Shaping a minibinder for a bacterial DUF3291 domain-containing protein

The binder covers a helical surface and neighbouring loops of a bacterial DUF3291 domain-containing protein, where positively charged arginines surround a patch of tyrosine and leucine.

Target sequence: MTDFHLAQINTARLLAPLEDPSMAEFVAGLSLMNALADRSPGFVWRLEGENGDGTIAAPTDPMRIYTLSVWESVEHLRAYAYQSEHLDYLRRRREWFVPHGHETALVLWWIPAGKRPTLRQGISRLGRLAAAGPTAEAFSFRQVFPSPRAATRESLPARPA

Starting 88-residue binder: MTEEELKQELRYEVLDAVLGALDVSPNITPEQRDALFDEVMRHAAGMNAEELAAFADVLYEWSEENGGKDLTFDDVEEIKEEAMRLAQ

Computed backbone of the complex, before any changes:
Amino acid sequence: MTDFHLAQINTARLLAPLEDPSMAEFVAGLSLMNALADRSPGFVWRLEGENGDGTIAAPTDPMRIYTLSVWESVEHLRAYAYQSEHLDYLRRRREWFVPHGHETALVLWWIPAGKRPTLRQGISRLGRLAAAGPTAEAFSFRQVFPSPRAATRESLPARPA
Amino acid sequence: MTEEELKQELRYEVLDAVLGALDVSPNITPEQRDALFDEVMRHAAGMNAEELAAFADVLYEWSEENGGKDLTFDDVEEIKEEAMRLAQ
Repeated sequence: MTDFHLAQINTARLLAPLEDPSMAEFVAGLSLMNALADRSPGFVWRLEGENGDGTIAAPTDPMRIYTLSVWESVEHLRAYAYQSEHLDYLRRRREWFVPHGHETALVLWWIPAGKRPTLRQGISRLGRLAAAGPTAEAFSFRQVFPSPRAATRESLPARPA
Repeated sequence: MTEEELKQELRYEVLDAVLGALDVSPNITPEQRDALFDEVMRHAAGMNAEELAAFADVLYEWSEENGGKDLTFDDVEEIKEEAMRLAQ
């Protein structure tokens, strides 16, 4: 039986470089929020990035950052995002980030348990959601799709006709 | 999913929707942001599942139609009234 975990990537454009004093509270918050996630129910993994703080700069735009993580379920991720001290940072996001407007800035998808997504896979999923809207392969909190159950259907042959 | 679990998930949708509306409110101050956020979530606390779903939808629609204007307390009241009407 193959279980699935929820992958999420989100993206934002910084108002200033992370080294700028105006970003200091956001930067200090990264370690606090990562530690909170580490002890949150259902947390599985995050991409640490080259700075080890969970943010990854876009290859061609250092002001665009990504965060990429894996959770056991949509409900676990929602609880972390909205029920905790993380919400305080979320409410203040305009202090550190350019407003998203109509940009698709978060995508969710299912990945087999034990696998880890790559940044390129996450960026591809964002593009899919932006281009085609929610599907079972790329969705958002507004329209959640159930995990694909790999029914361990032993590949018993159908009787040949 | 229990009714309470469904309502909690829908309160998360309302929460996301109001953050989106505040994101597109270009001149809103931190104090106004927090007050409007609290007002929306106060209304959500008293809503059933149908009302919550409608409230989130109308907030999302507001953001799509009114980006570039600040969300106001009057807007929140109108959004709430529309959501209550749609859920009846």

All structures are computer models, and all binding effects are predicted from them, not measured. Replacements are always in the binder.

Which binds more strongly, the E9W and L15I mutant or the starting design?

Prediction: The mutant appears stronger, and both replacements are kept. In the binder's first helix, W9 trades a salt bridge and backbone hydrogen bond with target R78 for packing against target V74, E75, R78 and V144. I15, like the leucine before it, rests on target Y82 and L87. This comparison cannot separate their contributions.

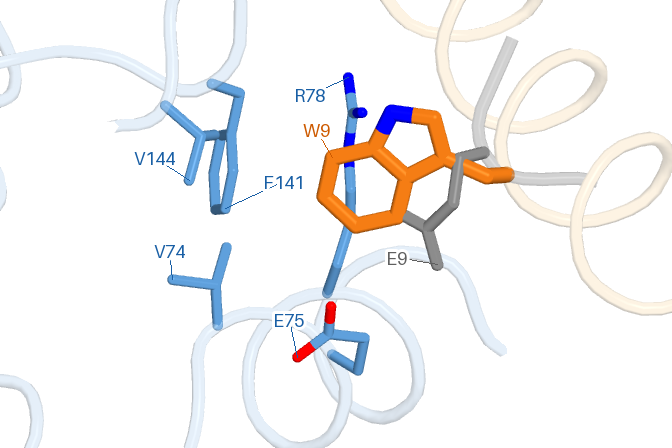
E9W, with the old side chain gray, the new one orange, and target V74, E75, R78, F141 and V144 blue. The close-ups each come from a single predicted structure, whose polar contacts are dashed; the description keeps to bonds found in a majority of the models.

Would R33D bind better or worse than the best design so far?

Prediction: Better, so it is carried forward. In the binder's second helix, R33 touches target R91 and R92 and pairs with target E95. D33 instead forms salt bridges with target R93 and R94. A negative charge probably suits this run of arginines better than another positive one.

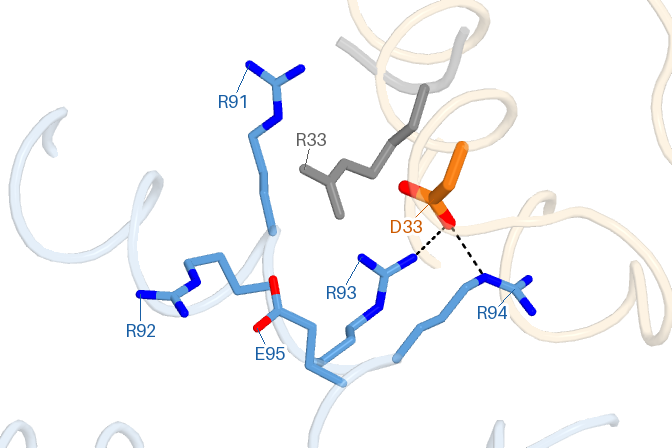
R33D beside target R91, R92, R93, R94 and E95.

Does Y12Q make the binder stickier?

Prediction: No, about equally sticky, and Y12 stays. This first-helix tyrosine lies against target R78, A79 and Y82. Glutamine loses A79 but still reaches the others, suggesting that the ring is dispensable.

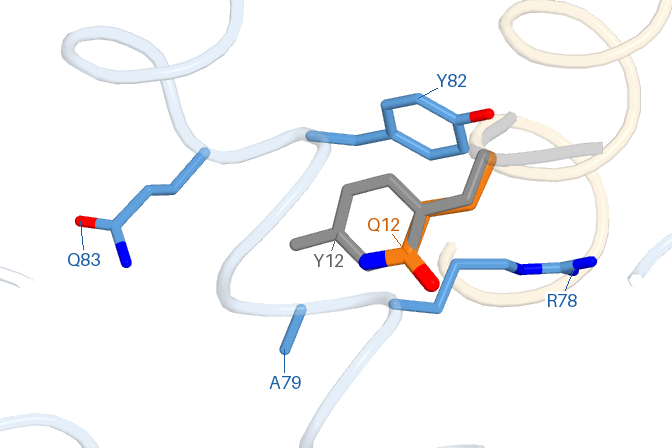
Y12Q with target R78, A79, Y82 and Q83.

How does L19F look for binding?

Prediction: Essentially unchanged, so L19 remains. The first-helix leucine touches target L90, while phenylalanine also reaches target Y82, L87, R91 and R93. Binder I28 and D33 lose some contact with target R94, which may offset the broader packing.

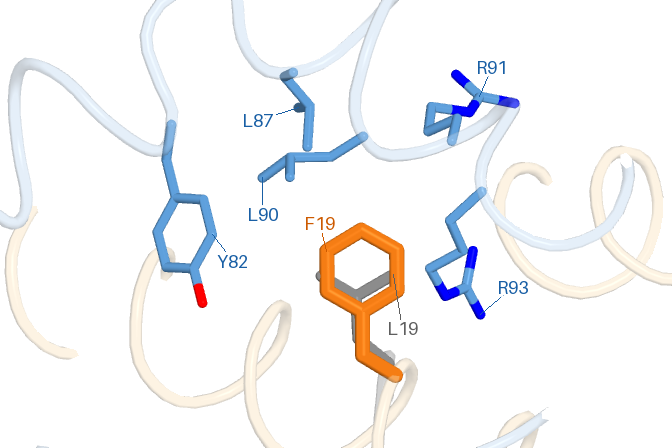
L19F with target Y82, L87, L90, R91 and R93.

Is P30Y expected to strengthen or weaken binding?

Prediction: Neither, and it is not kept. Early in the second helix, proline only grazes target R94. Tyrosine leans on target R92, a contact that apparently adds little.

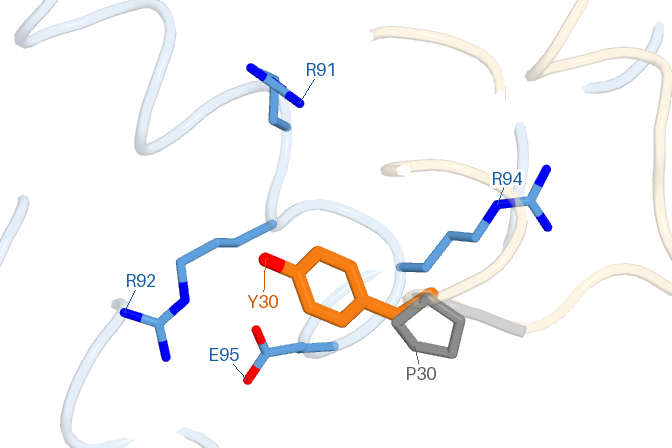
P30Y near target R91, R92, R94 and E95.

Which binds more strongly, the P26D and I28E mutant or the best design so far?

Prediction: The best design so far, by a wide margin. In the loop after the first helix, P26 brushes target R94, while I28 packs against it and makes a backbone hydrogen bond. Neither new residue holds a steady target contact, and binder D33 loses its salt bridge to target R93. Loop shape may matter more here than added negative charge.

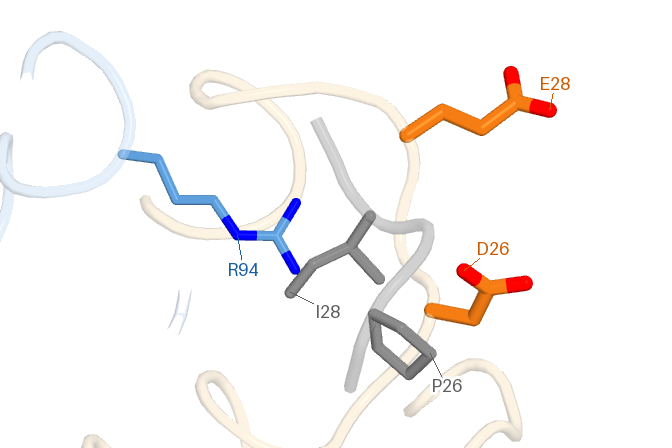
P26D and I28E with target R94.

Would D23Q with S25Y bind better or worse?

Prediction: Worse. Near the first helix's end, Q23 still touches target R93 but cannot keep aspartate's salt bridge. In the loop, Y25 loses serine's backbone hydrogen bond to target R94 and only skims the surface. Either loss could be responsible.

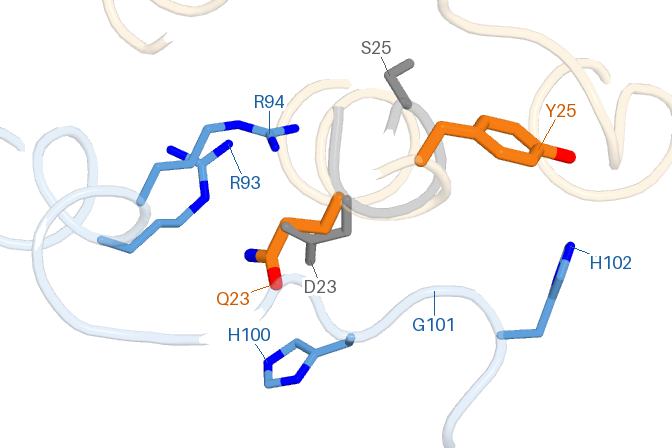
D23Q and S25Y with target R93, R94, H100, G101 and H102.

Does L22W make the binder stickier?

Prediction: No, far less sticky. This first-helix position keeps its backbone hydrogen bond to target R94 and gains contact with target R93. However, packing disappears between binder D16 and target F141, and between binder D33 and target R94. The bulky ring may disturb the surrounding fit.

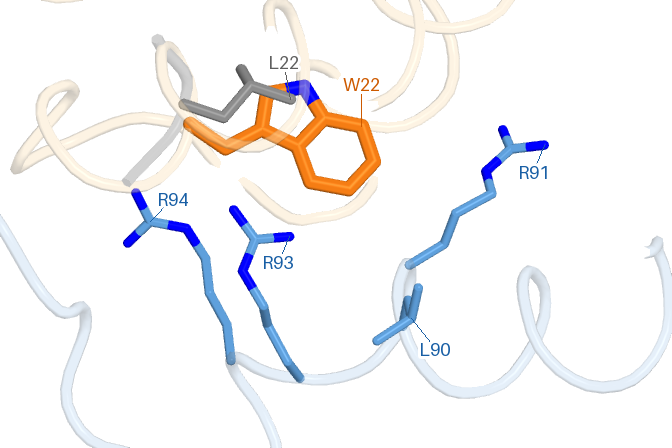
L22W beside target L90, R91, R93 and R94.

How does L22F look for binding?

Prediction: Poor; binding deteriorates. The backbone bond to target R94 survives, but binder I28 loses its own, and binder D33 no longer pairs with target R93. Even this smaller ring seems to fit less well than leucine.

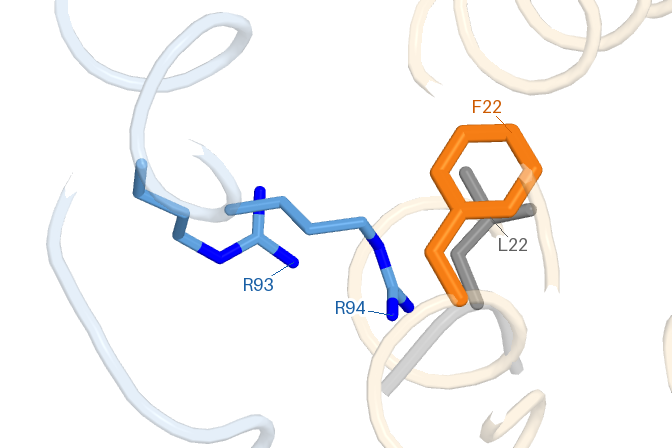
L22F beside target R93 and R94.

Is W9E expected to strengthen or weaken binding?

Prediction: To strengthen it, and the original glutamate is carried forward. Tryptophan's packing against target E75 and R78 gives way to a salt bridge with R78, so charge pairing appears more useful here than bulk. This also hints that L15I drives the earlier paired gain.

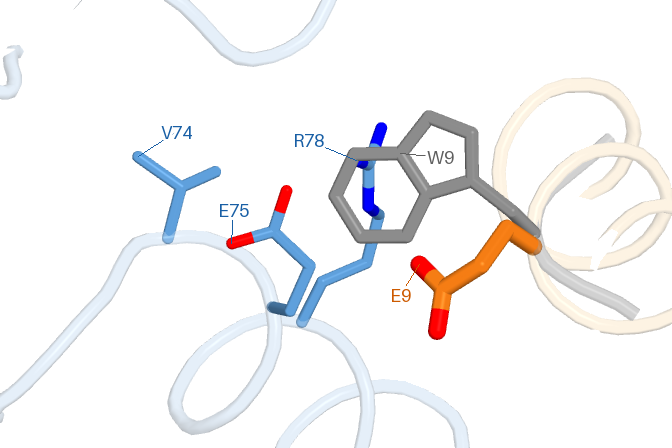
W9E with target V74, E75 and R78.

Which binds more strongly, D16V or the best design so far?

Prediction: The best design so far. In the first helix, D16 hydrogen-bonds to target Y82 and sits against both it and target F141. Valine retains only the Y82 packing, and its lack of a hydrogen-bonding group probably contributes to the decline.

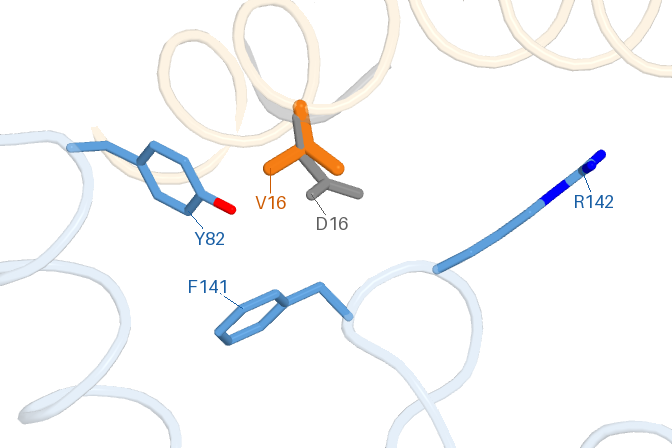
D16V with target Y82, F141 and R142.

Would L22Y bind better or worse?

Prediction: Worse. The backbone bond to target R94 again persists, but binder D33 loses its salt bridge to target R93, and binder I28 and D33 stop packing against R94. The cost again seems to fall on the neighbours.

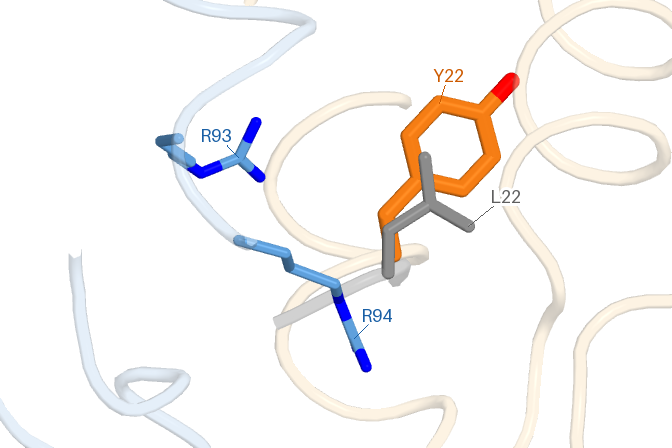
L22Y beside target R93 and R94.

Do F37E and Y60W together make the binder stickier?

Prediction: No, much less sticky. In the second helix, F37 covers target L87 and R91; glutamate gains a salt bridge with R91 but leaves L87. In the third helix, W60 meets target R142 as tyrosine does. Lost hydrophobic packing is a plausible cause, though neither replacement is tested alone.

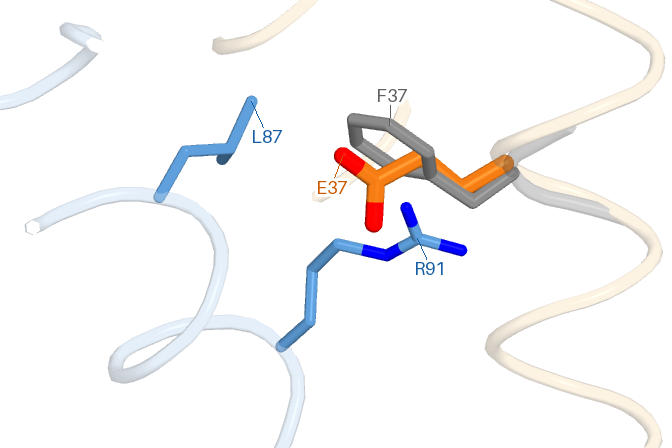
F37E with target L87 and R91.

How does I15E look for binding?

Prediction: Poor, with weaker binding. Isoleucine spans target Y82 and L87, whereas glutamate reaches only Y82. A charged group probably suits this hydrophobic patch badly.

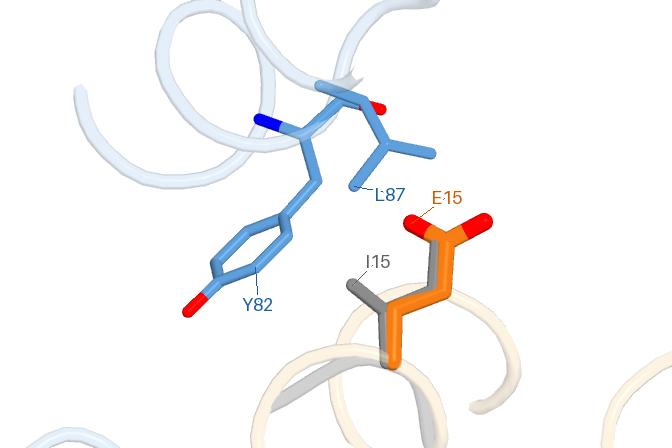
I15E with target Y82 and L87.

Is L22Y with D23L expected to strengthen or weaken binding?

Prediction: To weaken it greatly. Both positions keep their backbone hydrogen bonds, but target R93 loses its salt bridges to binder positions 23 and 33. L22Y alone costs less, which suggests that removing the charge at 23 adds to the damage.

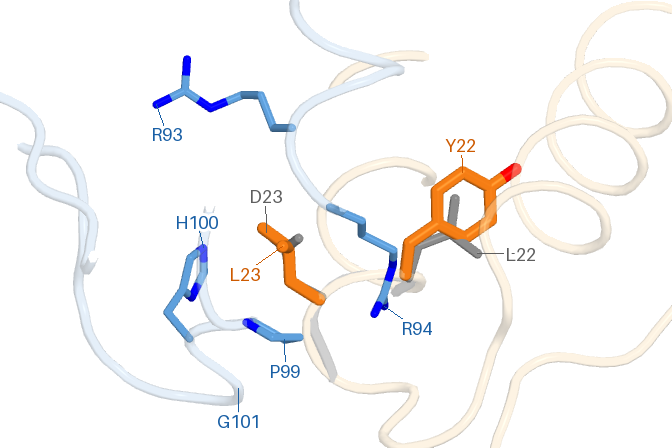
L22Y and D23L with target R93, R94, P99, H100 and G101.

Which binds more strongly, the L19Q and L22N mutant or the best design so far?

Prediction: The best design so far. Its L19 makes only glancing contact, while Q19 adds packing and a backbone hydrogen bond with target R93. N22 keeps the backbone bond to target R94. Yet binder D16 and D33 lose packing against target F141 and R94, respectively. The leucines may help support the binder's local shape.

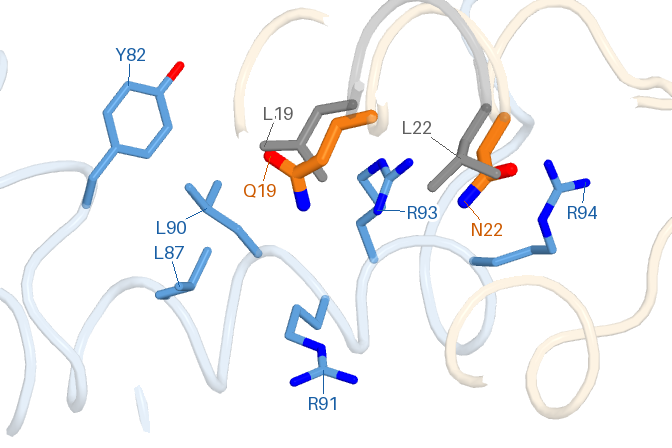
L19Q and L22N with target Y82, L87, L90, R91, R93 and R94.

Would E9K with Y60F bind better or worse?

Prediction: Worse. K9 loses glutamate's salt bridge and scarcely meets target R78, while F60 preserves the packing against target R142. Charge repulsion is a likely cause, although the missing tyrosine hydroxyl could also matter.

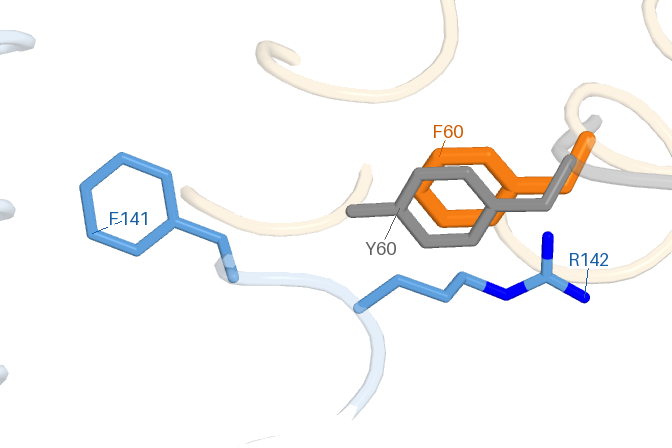
Y60F with target F141 and R142.

Do D23L and I28T together make the binder stickier?

Prediction: No, far less sticky. L23 gives up the salt bridge to target R93 and the backbone hydrogen bond with target G101. T28 keeps its backbone bond to target R94 but exchanges packing for further hydrogen bonding. Both may contribute, and the result fits the other mutants lacking D23.

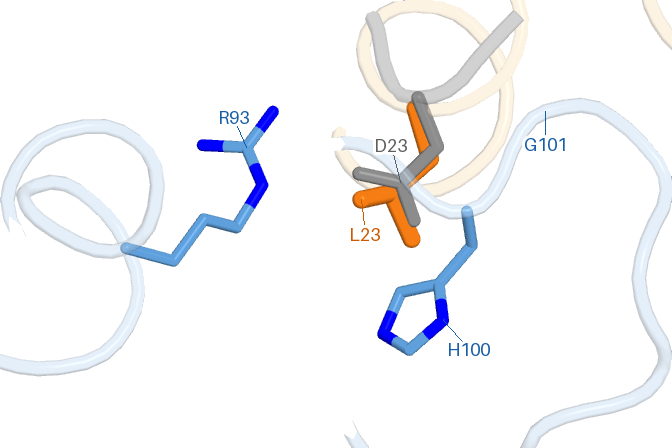
D23L with target R93, H100 and G101.

The best design overall carries L15I and R33D, with E9 restored, and is predicted to bind far better than the start, with a confidently modelled interface.

Its sequence: MTEEELKQELRYEVIDAVLGALDVSPNITPEQDDALFDEVMRHAAGMNAEELAAFADVLYEWSEENGGKDLTFDDVEEIKEEAMRLAQ

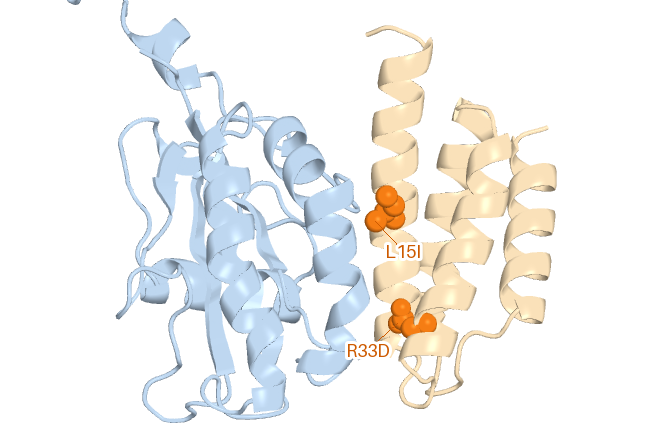
The whole final complex, with the target pale blue, the binder pale orange, and side chains that differ from the start as orange spheres.

What does this target want from a binder?

The predictions favor well-placed acidic side chains: binder E9 facing target R78, D23 facing target R93, and D33 reaching target R93 and R94. They also favor hydrophobic I15 and F37 around target L87, and a hydrogen-bond acceptor, D16, beside target Y82. Leucine at binder position 22 and the loop containing S25, P26 and I28 appear worth preserving around target R94, although the evidence for that loop, D23 and F37 comes from paired replacements.

Binder positions 12, 19 and 30 tolerate the single replacements tried, without predicted gain. The predictions discourage aromatic rings at 22, charge on the hydrophobic patch, removal of the well-placed acids, and acidifying loop positions 26 and 28 together merely because an arginine lies nearby.